Nanobody design against a Cryobacterium WXG100 family protein

A helical surface that mixes exposed leucines with aspartates and a glutamate poses a chemical problem: a binder has to cover the hydrocarbon without stranding the neighboring carboxylates away from water. This site, on a WXG100 family type VII secretion target from Cryobacterium, was approached with a 114-residue nanobody. All complexes were modeled, and every binding outcome is a prediction drawn from them rather than a measurement.

Target sequence: MHPATESTVGTSWLNQLAALRDQRALLGELKDDVQQAWRQLAPGAMEGSWRSSTQRAYSDRVEYLRGELQGVVAQLEDAESAVNRSIERVQAGA

Starting nanobody: QVQLVESGGGLVQAEGSLRLSCLVSGDSFGPIFIGWYRQAPGKQREFVARISLFGRLSYADSVRGRFTISKDNSKKTLYLQMGSLQPEDTAVYYCRLINSRDYWGQGTQVTVSS

Folding the sequences together gives this model.
């Protein structure tokens, strides 16, 4: 439940803008974290010493996880784009 | 259900230090974000510092180098060490936790006198 006053319109759009900018920052920070996790799963660290079916299964699992993390980054980018469009709409209506 | 209880606020002279604590109780394993926001009288609530899912620390430019955020998972407690405090740091400080839901504490007052 949001409080309201006689000047709610001016206060409301500033509160909306602040909340949207906060959401954008959070999405960007999460995207950066996921990209760091992706880099930590780099295939080169696993290549030289592994020569068995166990090594192949592990490598396949790592590649699957890297693909999933790339998908998460794409979803976060889509969310950032949506938040940016919302920010533009609030600013234009102000 | 998560509850956040801030403590450690009070009155402090400029250039002083203060440590805030936020006790997290309830069912909150592995938050996506946990951090501190503040609101001065007549101003918008603003970000201060937070810890991300993988432990990345982020700070508002206005507090970088003066404030340090940390947590102790065994005590389920978030901390904000505030140093070199200035009158403009006067505000109610809120703990915020984001998992599947967005939780806020009730706040603790910090007042920095000149």
């Amino acid at each position: 439940m949001h409080p309201a006053t006689e000047s709610t319109v001016g206060t409301s759009w500033l509160n909306q803008l602040a909340a949207l900018r906060d959401q954008r920052a959070l999405l960007g920070e999460l995207k950066d974290d996921v990209q760091q996790a992706w880099r930590q799963l780099a295939p080169g660290a696993m290549e030289g010493s592994w020569r068995s079916s166990t090594q192949r299964a592990y490598s396949d699992r790592v590649e699957y996880l890297r693909g999933e993390l790339q998908g998460v980054v794409a979803q976060l980018e889509d969310a950032e784009s949506a938040v940016n469009r919302s920010i533009e709409r609030v600013q234009a209506g102000a | 259900q998560v509850q956040l209880v801030e403590s450690g606020g009070g009155l402090v002279q400029a250039e002083g230090s203060l440590r805030l604590s936020c006790l997290v109780s309830g069912d909150s394993f592995g938050p996506i974000f946990i951090g501190w926001y503040r609101q001065a009288p007549g101003k918008q609530r603003e970000f201060v510092a937070r810890i991300s899912l993988f432990g990345r620390l982020s700070y508002a430019d206005s507090v970088r180098g003066r404030f340090t955020i940390s947590k102790d998972n065994s005590k389920k407690t978030l901390y904000l060490q505030m140093g070199s405090l200035q009158p403009e740091d006067t505000a109610v400080y809120y703990c915020r936790l984001i998992n599947s839901r967005d939780y806020w504490g009730q706040g603790t007052q910090v007042t920095v006198s000149s």

Numbering runs sequentially along each chain, not by an antibody scheme. Every change was made in the nanobody, and each variant was compared with its parent, the best design up to that point.

The first variant changed arginine 96 to leucine in CDR3, where the arginine formed a salt bridge with target Asp22. Much weaker binding was computed, and the starting design remained the parent. The variant had no reliable pose, but leucine cannot pair with a carboxylate, so the lost charge was a likely cause.

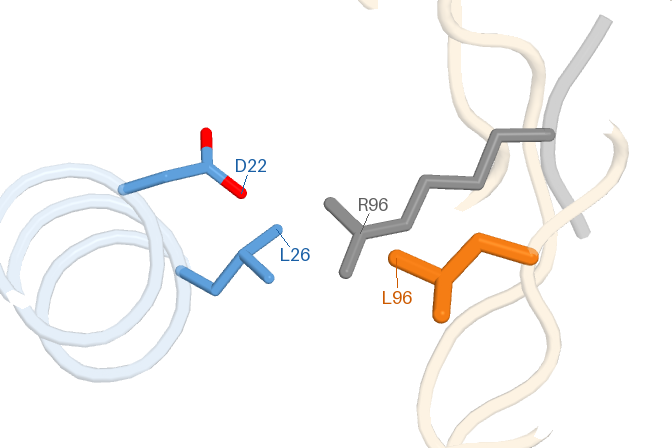
Arginine 96 to leucine near target Asp22 and Leu26, with the old side chain gray, the new one orange and target residues blue. Here and below, any dashes link polar atoms that lie close in one sampled model; the text goes by what most predictions agree on, which may be fewer bonds.

Phenylalanine 33 to leucine, leucine 53 to proline and serine 58 to leucine came together. In CDR1, Phe33 lay against target Leu26, Glu29 and Leu30; in CDR2, Leu53 grazed target Asp33 and Ser58 hydrogen-bonded to Glu29. The predicted interaction suffered badly. No dependable pose emerged, and the blame could not be divided among the changes.

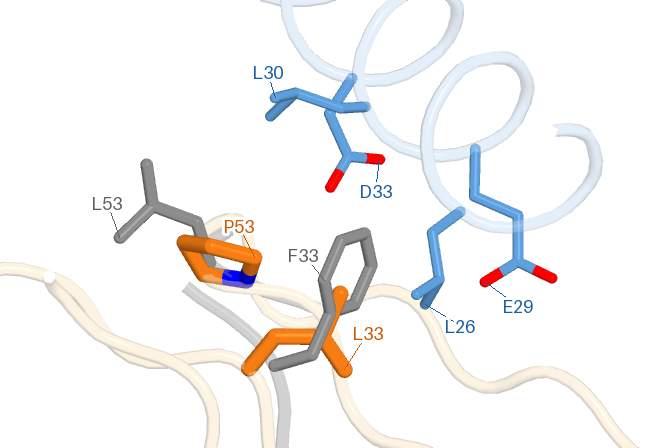
Phenylalanine 33 to leucine and leucine 53 to proline, overlaid on the parent's pose, with target Leu26, Glu29, Leu30 and Asp33.

Serine 58 to tyrosine alone replaced the small hydrogen-bond partner of target Glu29. With it in place, predicted binding was about the same as the parent's, and it was not kept. The tyrosine rested on Glu29 and hydrogen-bonded to its backbone, while the backbone of binder Phe54 bonded to target Asp33. These contacts apparently only matched what serine had offered.

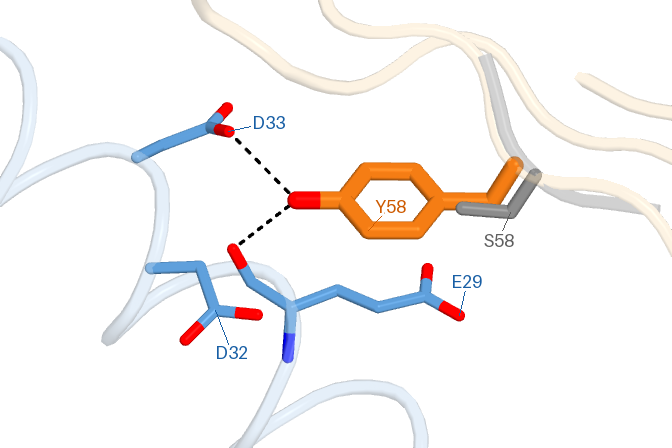
Serine 58 to tyrosine with target Glu29, Asp32 and Asp33.

Phenylalanine 54 to leucine altered a CDR2 residue that leaned on target Asp33 and Ala37. Following this change, the modeled complex showed improved binding, and the variant became the parent. Leu54 touched Asp33 and Gln36 and made a backbone hydrogen bond to Asp33. The smaller, still nonpolar side chain may have let the loop sit better against the helix.

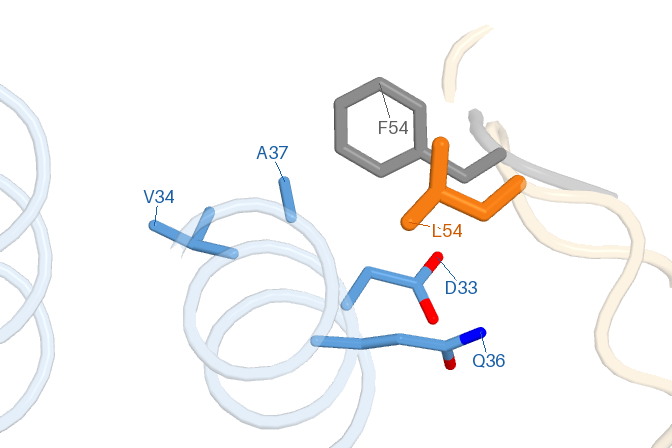
Phenylalanine 54 to leucine with target Asp33, Val34, Gln36 and Ala37.

Phenylalanine 33 to tyrosine added a hydroxyl to the ring covering target Leu26, Glu29 and Leu30. Computed binding was far weaker. The modeling could not place the variant with confidence; a polar group may have been unwelcome among the leucines, or there was no room for it.

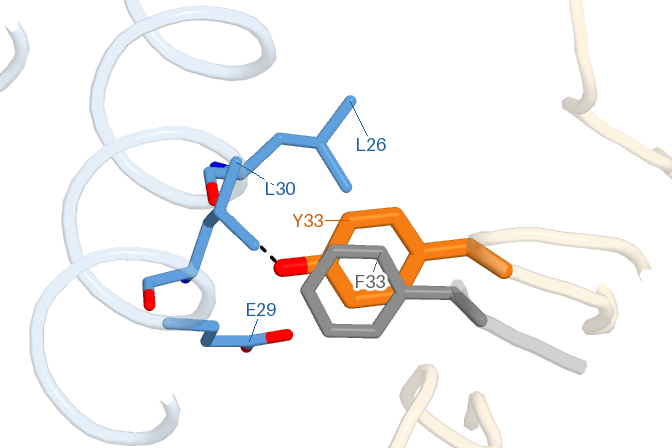
Phenylalanine 33 to tyrosine with target Leu26, Glu29 and Leu30.

Serine 58 to asparagine put an amide in place of the hydroxyl bonded to target Glu29. The predicted interaction was essentially unaffected, and the parent stayed. Asn58 touched Glu29 without that hydrogen bond. Elsewhere, the backbone of binder Leu53 bonded to target Asp33, and binder Arg56 approached the like charge of target Arg39, so gains and losses may have canceled.

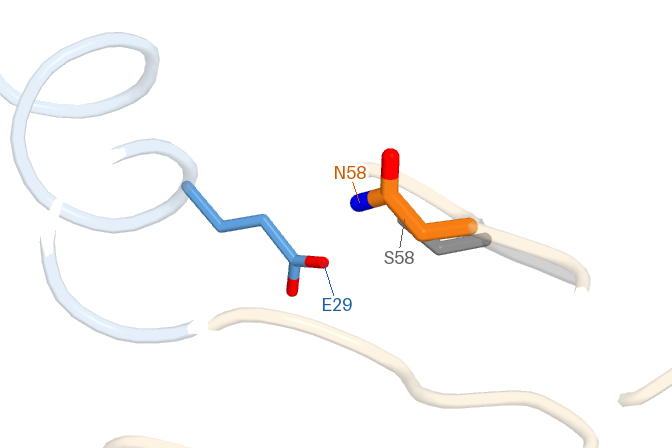
Serine 58 to asparagine with target Glu29.

Arginine 56 to tryptophan replaced a CDR2 side chain that formed a salt bridge with target Asp33 and a hydrogen bond with Gln36. With tryptophan there, predicted binding fell far below the parent's. No convincing pose was found, and a bulky neutral ring was presumably a poor substitute for the charge pair.

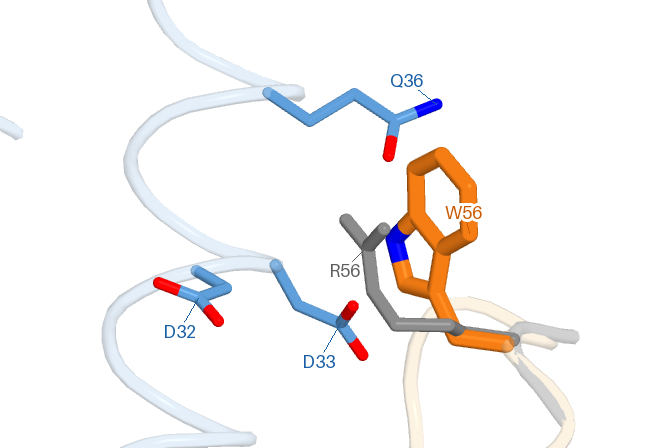
Arginine 56 to tryptophan, overlaid on the parent's pose, with target Asp32, Asp33 and Gln36.

Isoleucine 32 to proline changed a CDR1 residue that only brushed target Leu30. Following it, the modeled complex showed severely impaired binding and no settled pose. So light a contact hardly explained this; proline may have distorted the backbone beside binder Phe33.

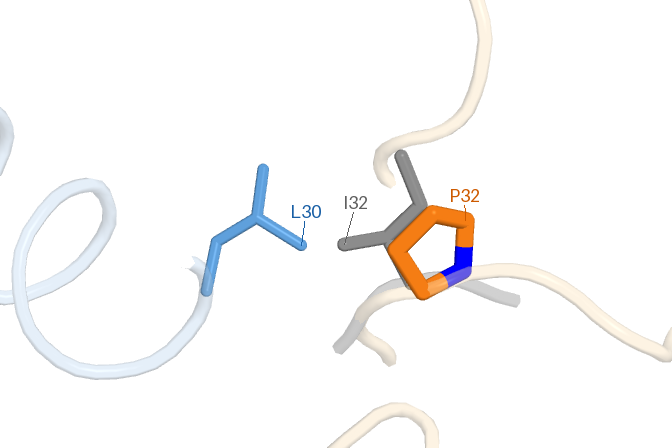
Isoleucine 32 to proline with target Leu30.

Arginine 96 to asparagine put a short polar side chain in place of the salt-bridge partner of target Asp22. Much weaker binding was computed, without a trustworthy pose. Taken with the leucine variant, this suggested that the position needed arginine's charge or reach, and that polarity alone was insufficient.

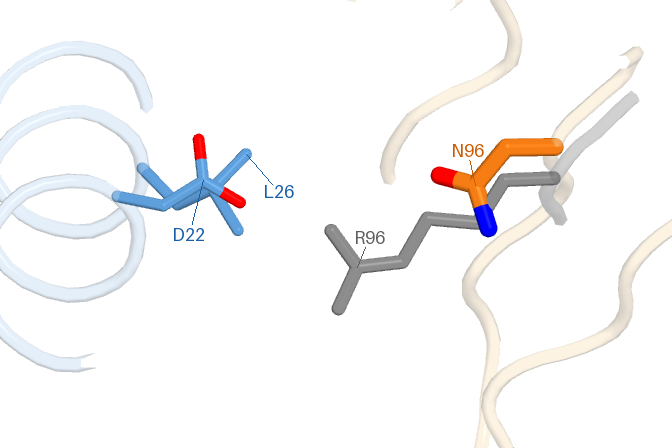
Arginine 96 to asparagine with target Asp22 and Leu26.

Serine 52 to aspartate, arginine 56 to lysine and isoleucine 98 to valine were combined. Ser52 in CDR2 hydrogen-bonded to target Asp33, Arg56 engaged Asp33 and Gln36, and Ile98 in CDR3 lay on target Leu26. The predicted interaction suffered greatly, and the pose was uncertain. A new carboxylate beside Asp33 could have been repelled, but no change was isolated.

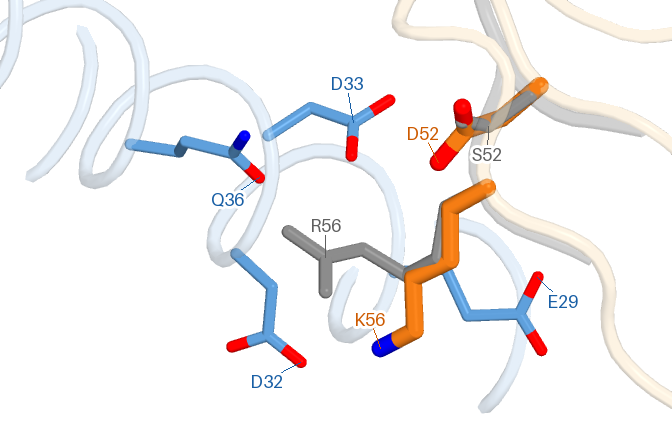
Arginine 56 to lysine and serine 52 to aspartate, overlaid on the parent's pose, with target Glu29, Asp32, Asp33 and Gln36.

Serine 58 to tyrosine was tried again, replacing the hydrogen-bond partner of target Glu29 in a parent that now carried Leu54. With it in place, predicted binding was stronger, and this variant became the parent. Tyr58 lay along Glu29 and hydrogen-bonded to target Asp32, while the backbone of binder Leu53 bonded to Asp33. That backbone bond had also appeared with Asn58, making the reach to Asp32 the likelier benefit. The same change had been neutral alongside Phe54, so its value seemed to depend on the rest of the loop.

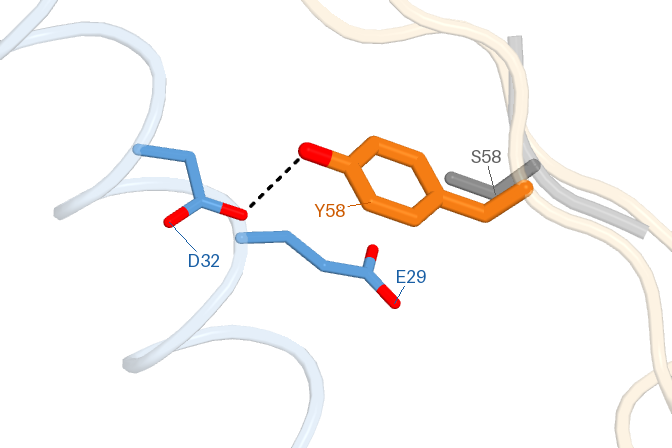
Serine 58 to tyrosine with target Glu29 and Asp32.

Leucine 57 to isoleucine changed a CDR2 residue with no persistent target contact. Afterward, the modeled complex showed about the same binding, and the change was not kept. Isoleucine also stayed clear of the target, which probably explained the indifference.

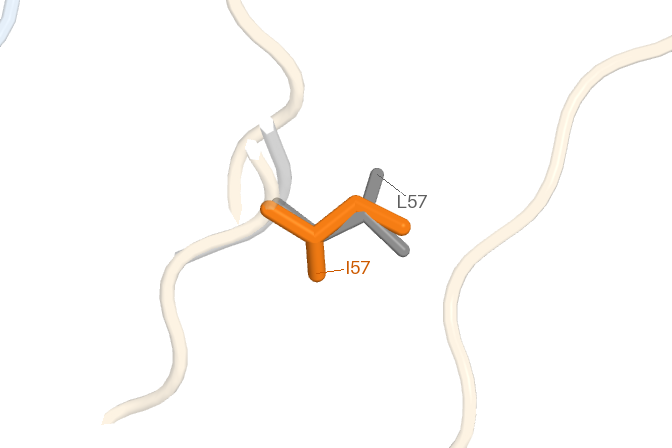
Leucine 57 to isoleucine, with no target residue close enough to draw.

Glycine 30 to asparagine added a side chain at a CDR1 position that did not regularly touch the target. Computed binding was essentially unaltered, and the parent was retained. The asparagine found no lasting partner, and the loop apparently tolerated it.

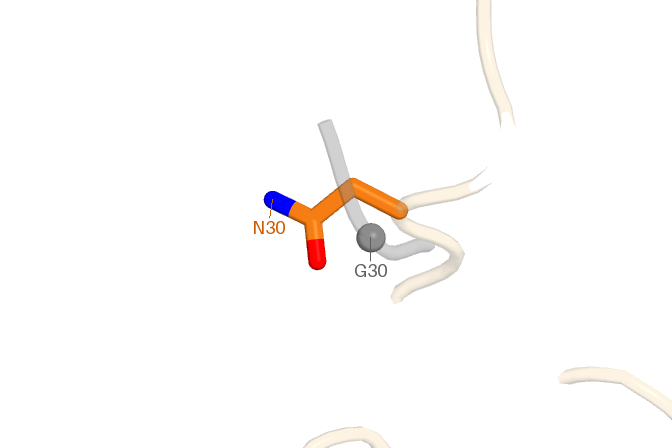
Glycine 30 to asparagine, with no target residue close enough to draw.

Proline 31 to isoleucine in CDR1, leucine 53 to glycine in CDR2 and arginine 101 to tyrosine in CDR3 were made together. Of the old residues, only Leu53 consistently engaged the target, through its backbone bond to Asp33. The predicted interaction benefited, and all three changes were carried forward. Gly53 kept the bond, Ile31 and Tyr101 made no stable contact, and binder Leu54 gained contact with target Ala37. The loops may have settled differently, though no single change could be credited.

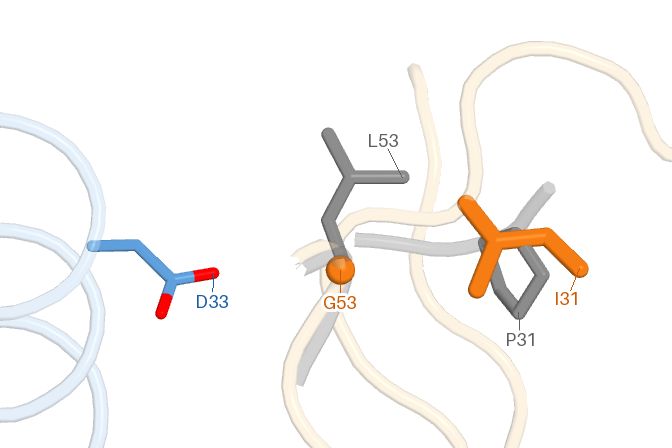
Leucine 53 to glycine and proline 31 to isoleucine with target Asp33.

Tyrosine 58 to arginine replaced the ring that rested on target Glu29 and hydrogen-bonded to Asp32. With arginine in place, predicted binding was weaker than the parent's, and tyrosine was retained. Arg58 still touched Glu29 and formed a salt bridge with Asp32, and binder Arg50 gained packing against Glu29, but Gly53 lost its backbone bond to target Asp33. The new charge pair may have come at the cost of the loop's fit.

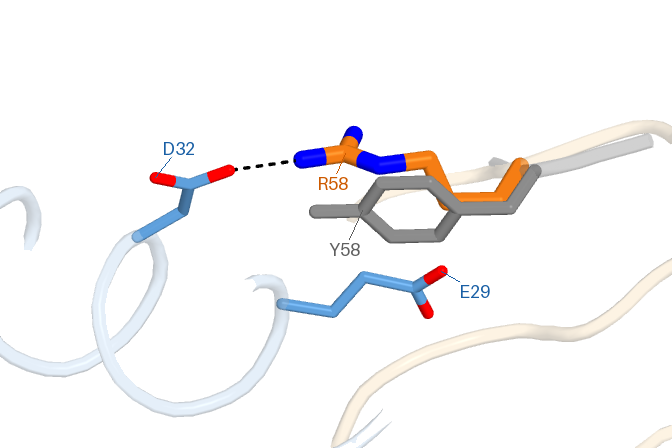
Tyrosine 58 to arginine with target Glu29 and Asp32.

Phenylalanine 33 to histidine put a smaller, polar ring at the position facing target Leu26, Glu29 and Leu30. Following it, the modeled complex showed greatly impaired binding, with no reliable placement. Together with the tyrosine variant, this suggested that the patch favored a wholly nonpolar ring.

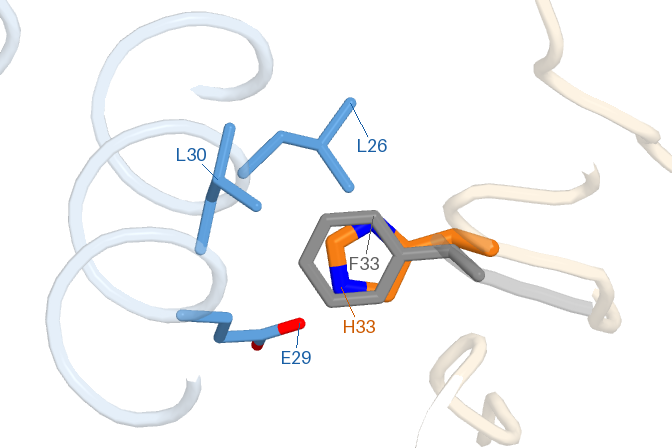
Phenylalanine 33 to histidine with target Leu26, Glu29 and Leu30.

Arginine 56 to leucine removed a side chain that by then touched target Asp32, paired with Asp33, hydrogen-bonded to Gln36 and sat near Arg39. Far weaker binding was computed, and no pose was dependable. As with tryptophan, the lost polar bonds probably outweighed any relief from repulsion by Arg39.

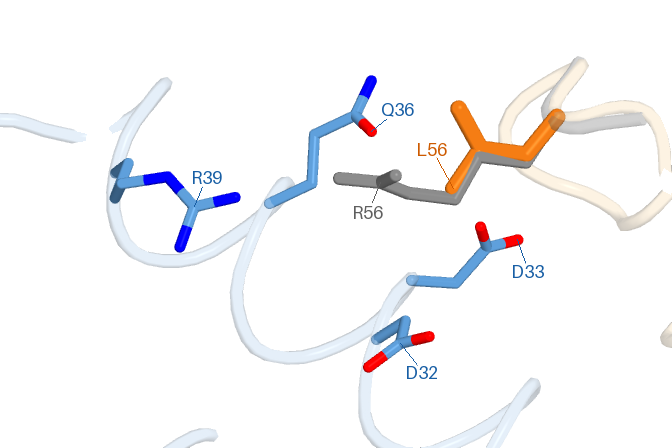
Arginine 56 to leucine, overlaid on the parent's pose, with target Asp32, Asp33, Gln36 and Arg39.

Leucine 54 to asparagine changed the residue that nestled against target Asp33, Gln36 and Ala37 and bonded to Asp33 through its backbone. The predicted interaction suffered heavily, leaving the pose unresolved. Asparagine is close to leucine in size, and phenylalanine had been tolerated, so the loss of nonpolar surface was the likely cause.

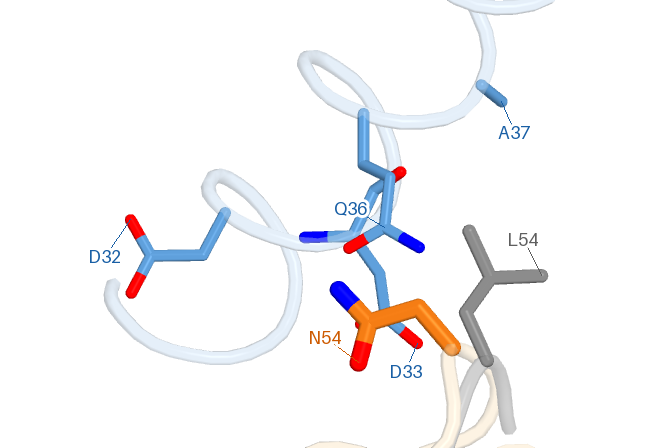
Leucine 54 to asparagine, overlaid on the parent's pose, with target Asp32, Asp33, Gln36 and Ala37.

The best design overall carried proline 31 to isoleucine, leucine 53 to glycine, phenylalanine 54 to leucine, serine 58 to tyrosine and arginine 101 to tyrosine. It was predicted to bind far better than the start, with moderate confidence in the modeled interface.

Final nanobody: QVQLVESGGGLVQAEGSLRLSCLVSGDSFGIIFIGWYRQAPGKQREFVARISGLGRLYYADSVRGRFTISKDNSKKTLYLQMGSLQPEDTAVYYCRLINSYDYWGQGTQVTVSS

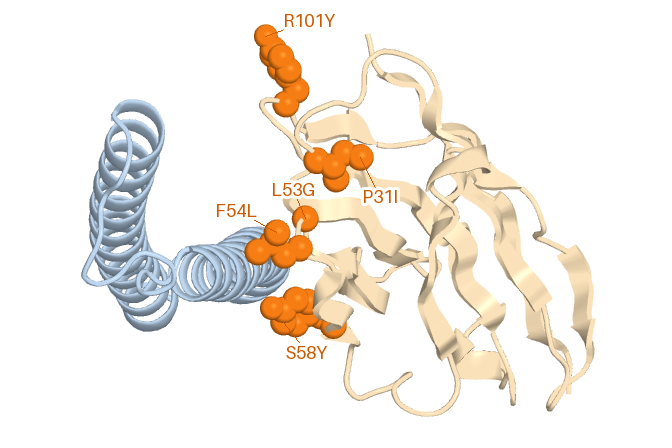
The whole final complex, with the target pale blue, the binder pale orange and side chains that differ from the start as orange spheres.

The predictions favored a binder with nonpolar cover for the target's leucines and well-placed partners for its acids. Binder Phe33 covered target Leu26 and Leu30, helped by Ile98 and Ile32, while Arg96 paired with target Asp22 and Arg56 with Asp33. In CDR2, the preferred residues were leucine at 54, against target Gln36 and Ala37, and, in its company, tyrosine at 58, reaching Asp32. The model also showed binder Arg50 bridging target Asp22 and Glu29, Ser52 bonding to Asp33, and framework Tyr37 and Gln44 holding Asp22 and the Leu14–Asn15 end, though none was tested alone. The predictions argued against polar rings at binder position 33, neutral replacements at 56 or 96, proline at 32 and asparagine at 54. Even on this acidic surface, they did not favor an extra arginine at 58.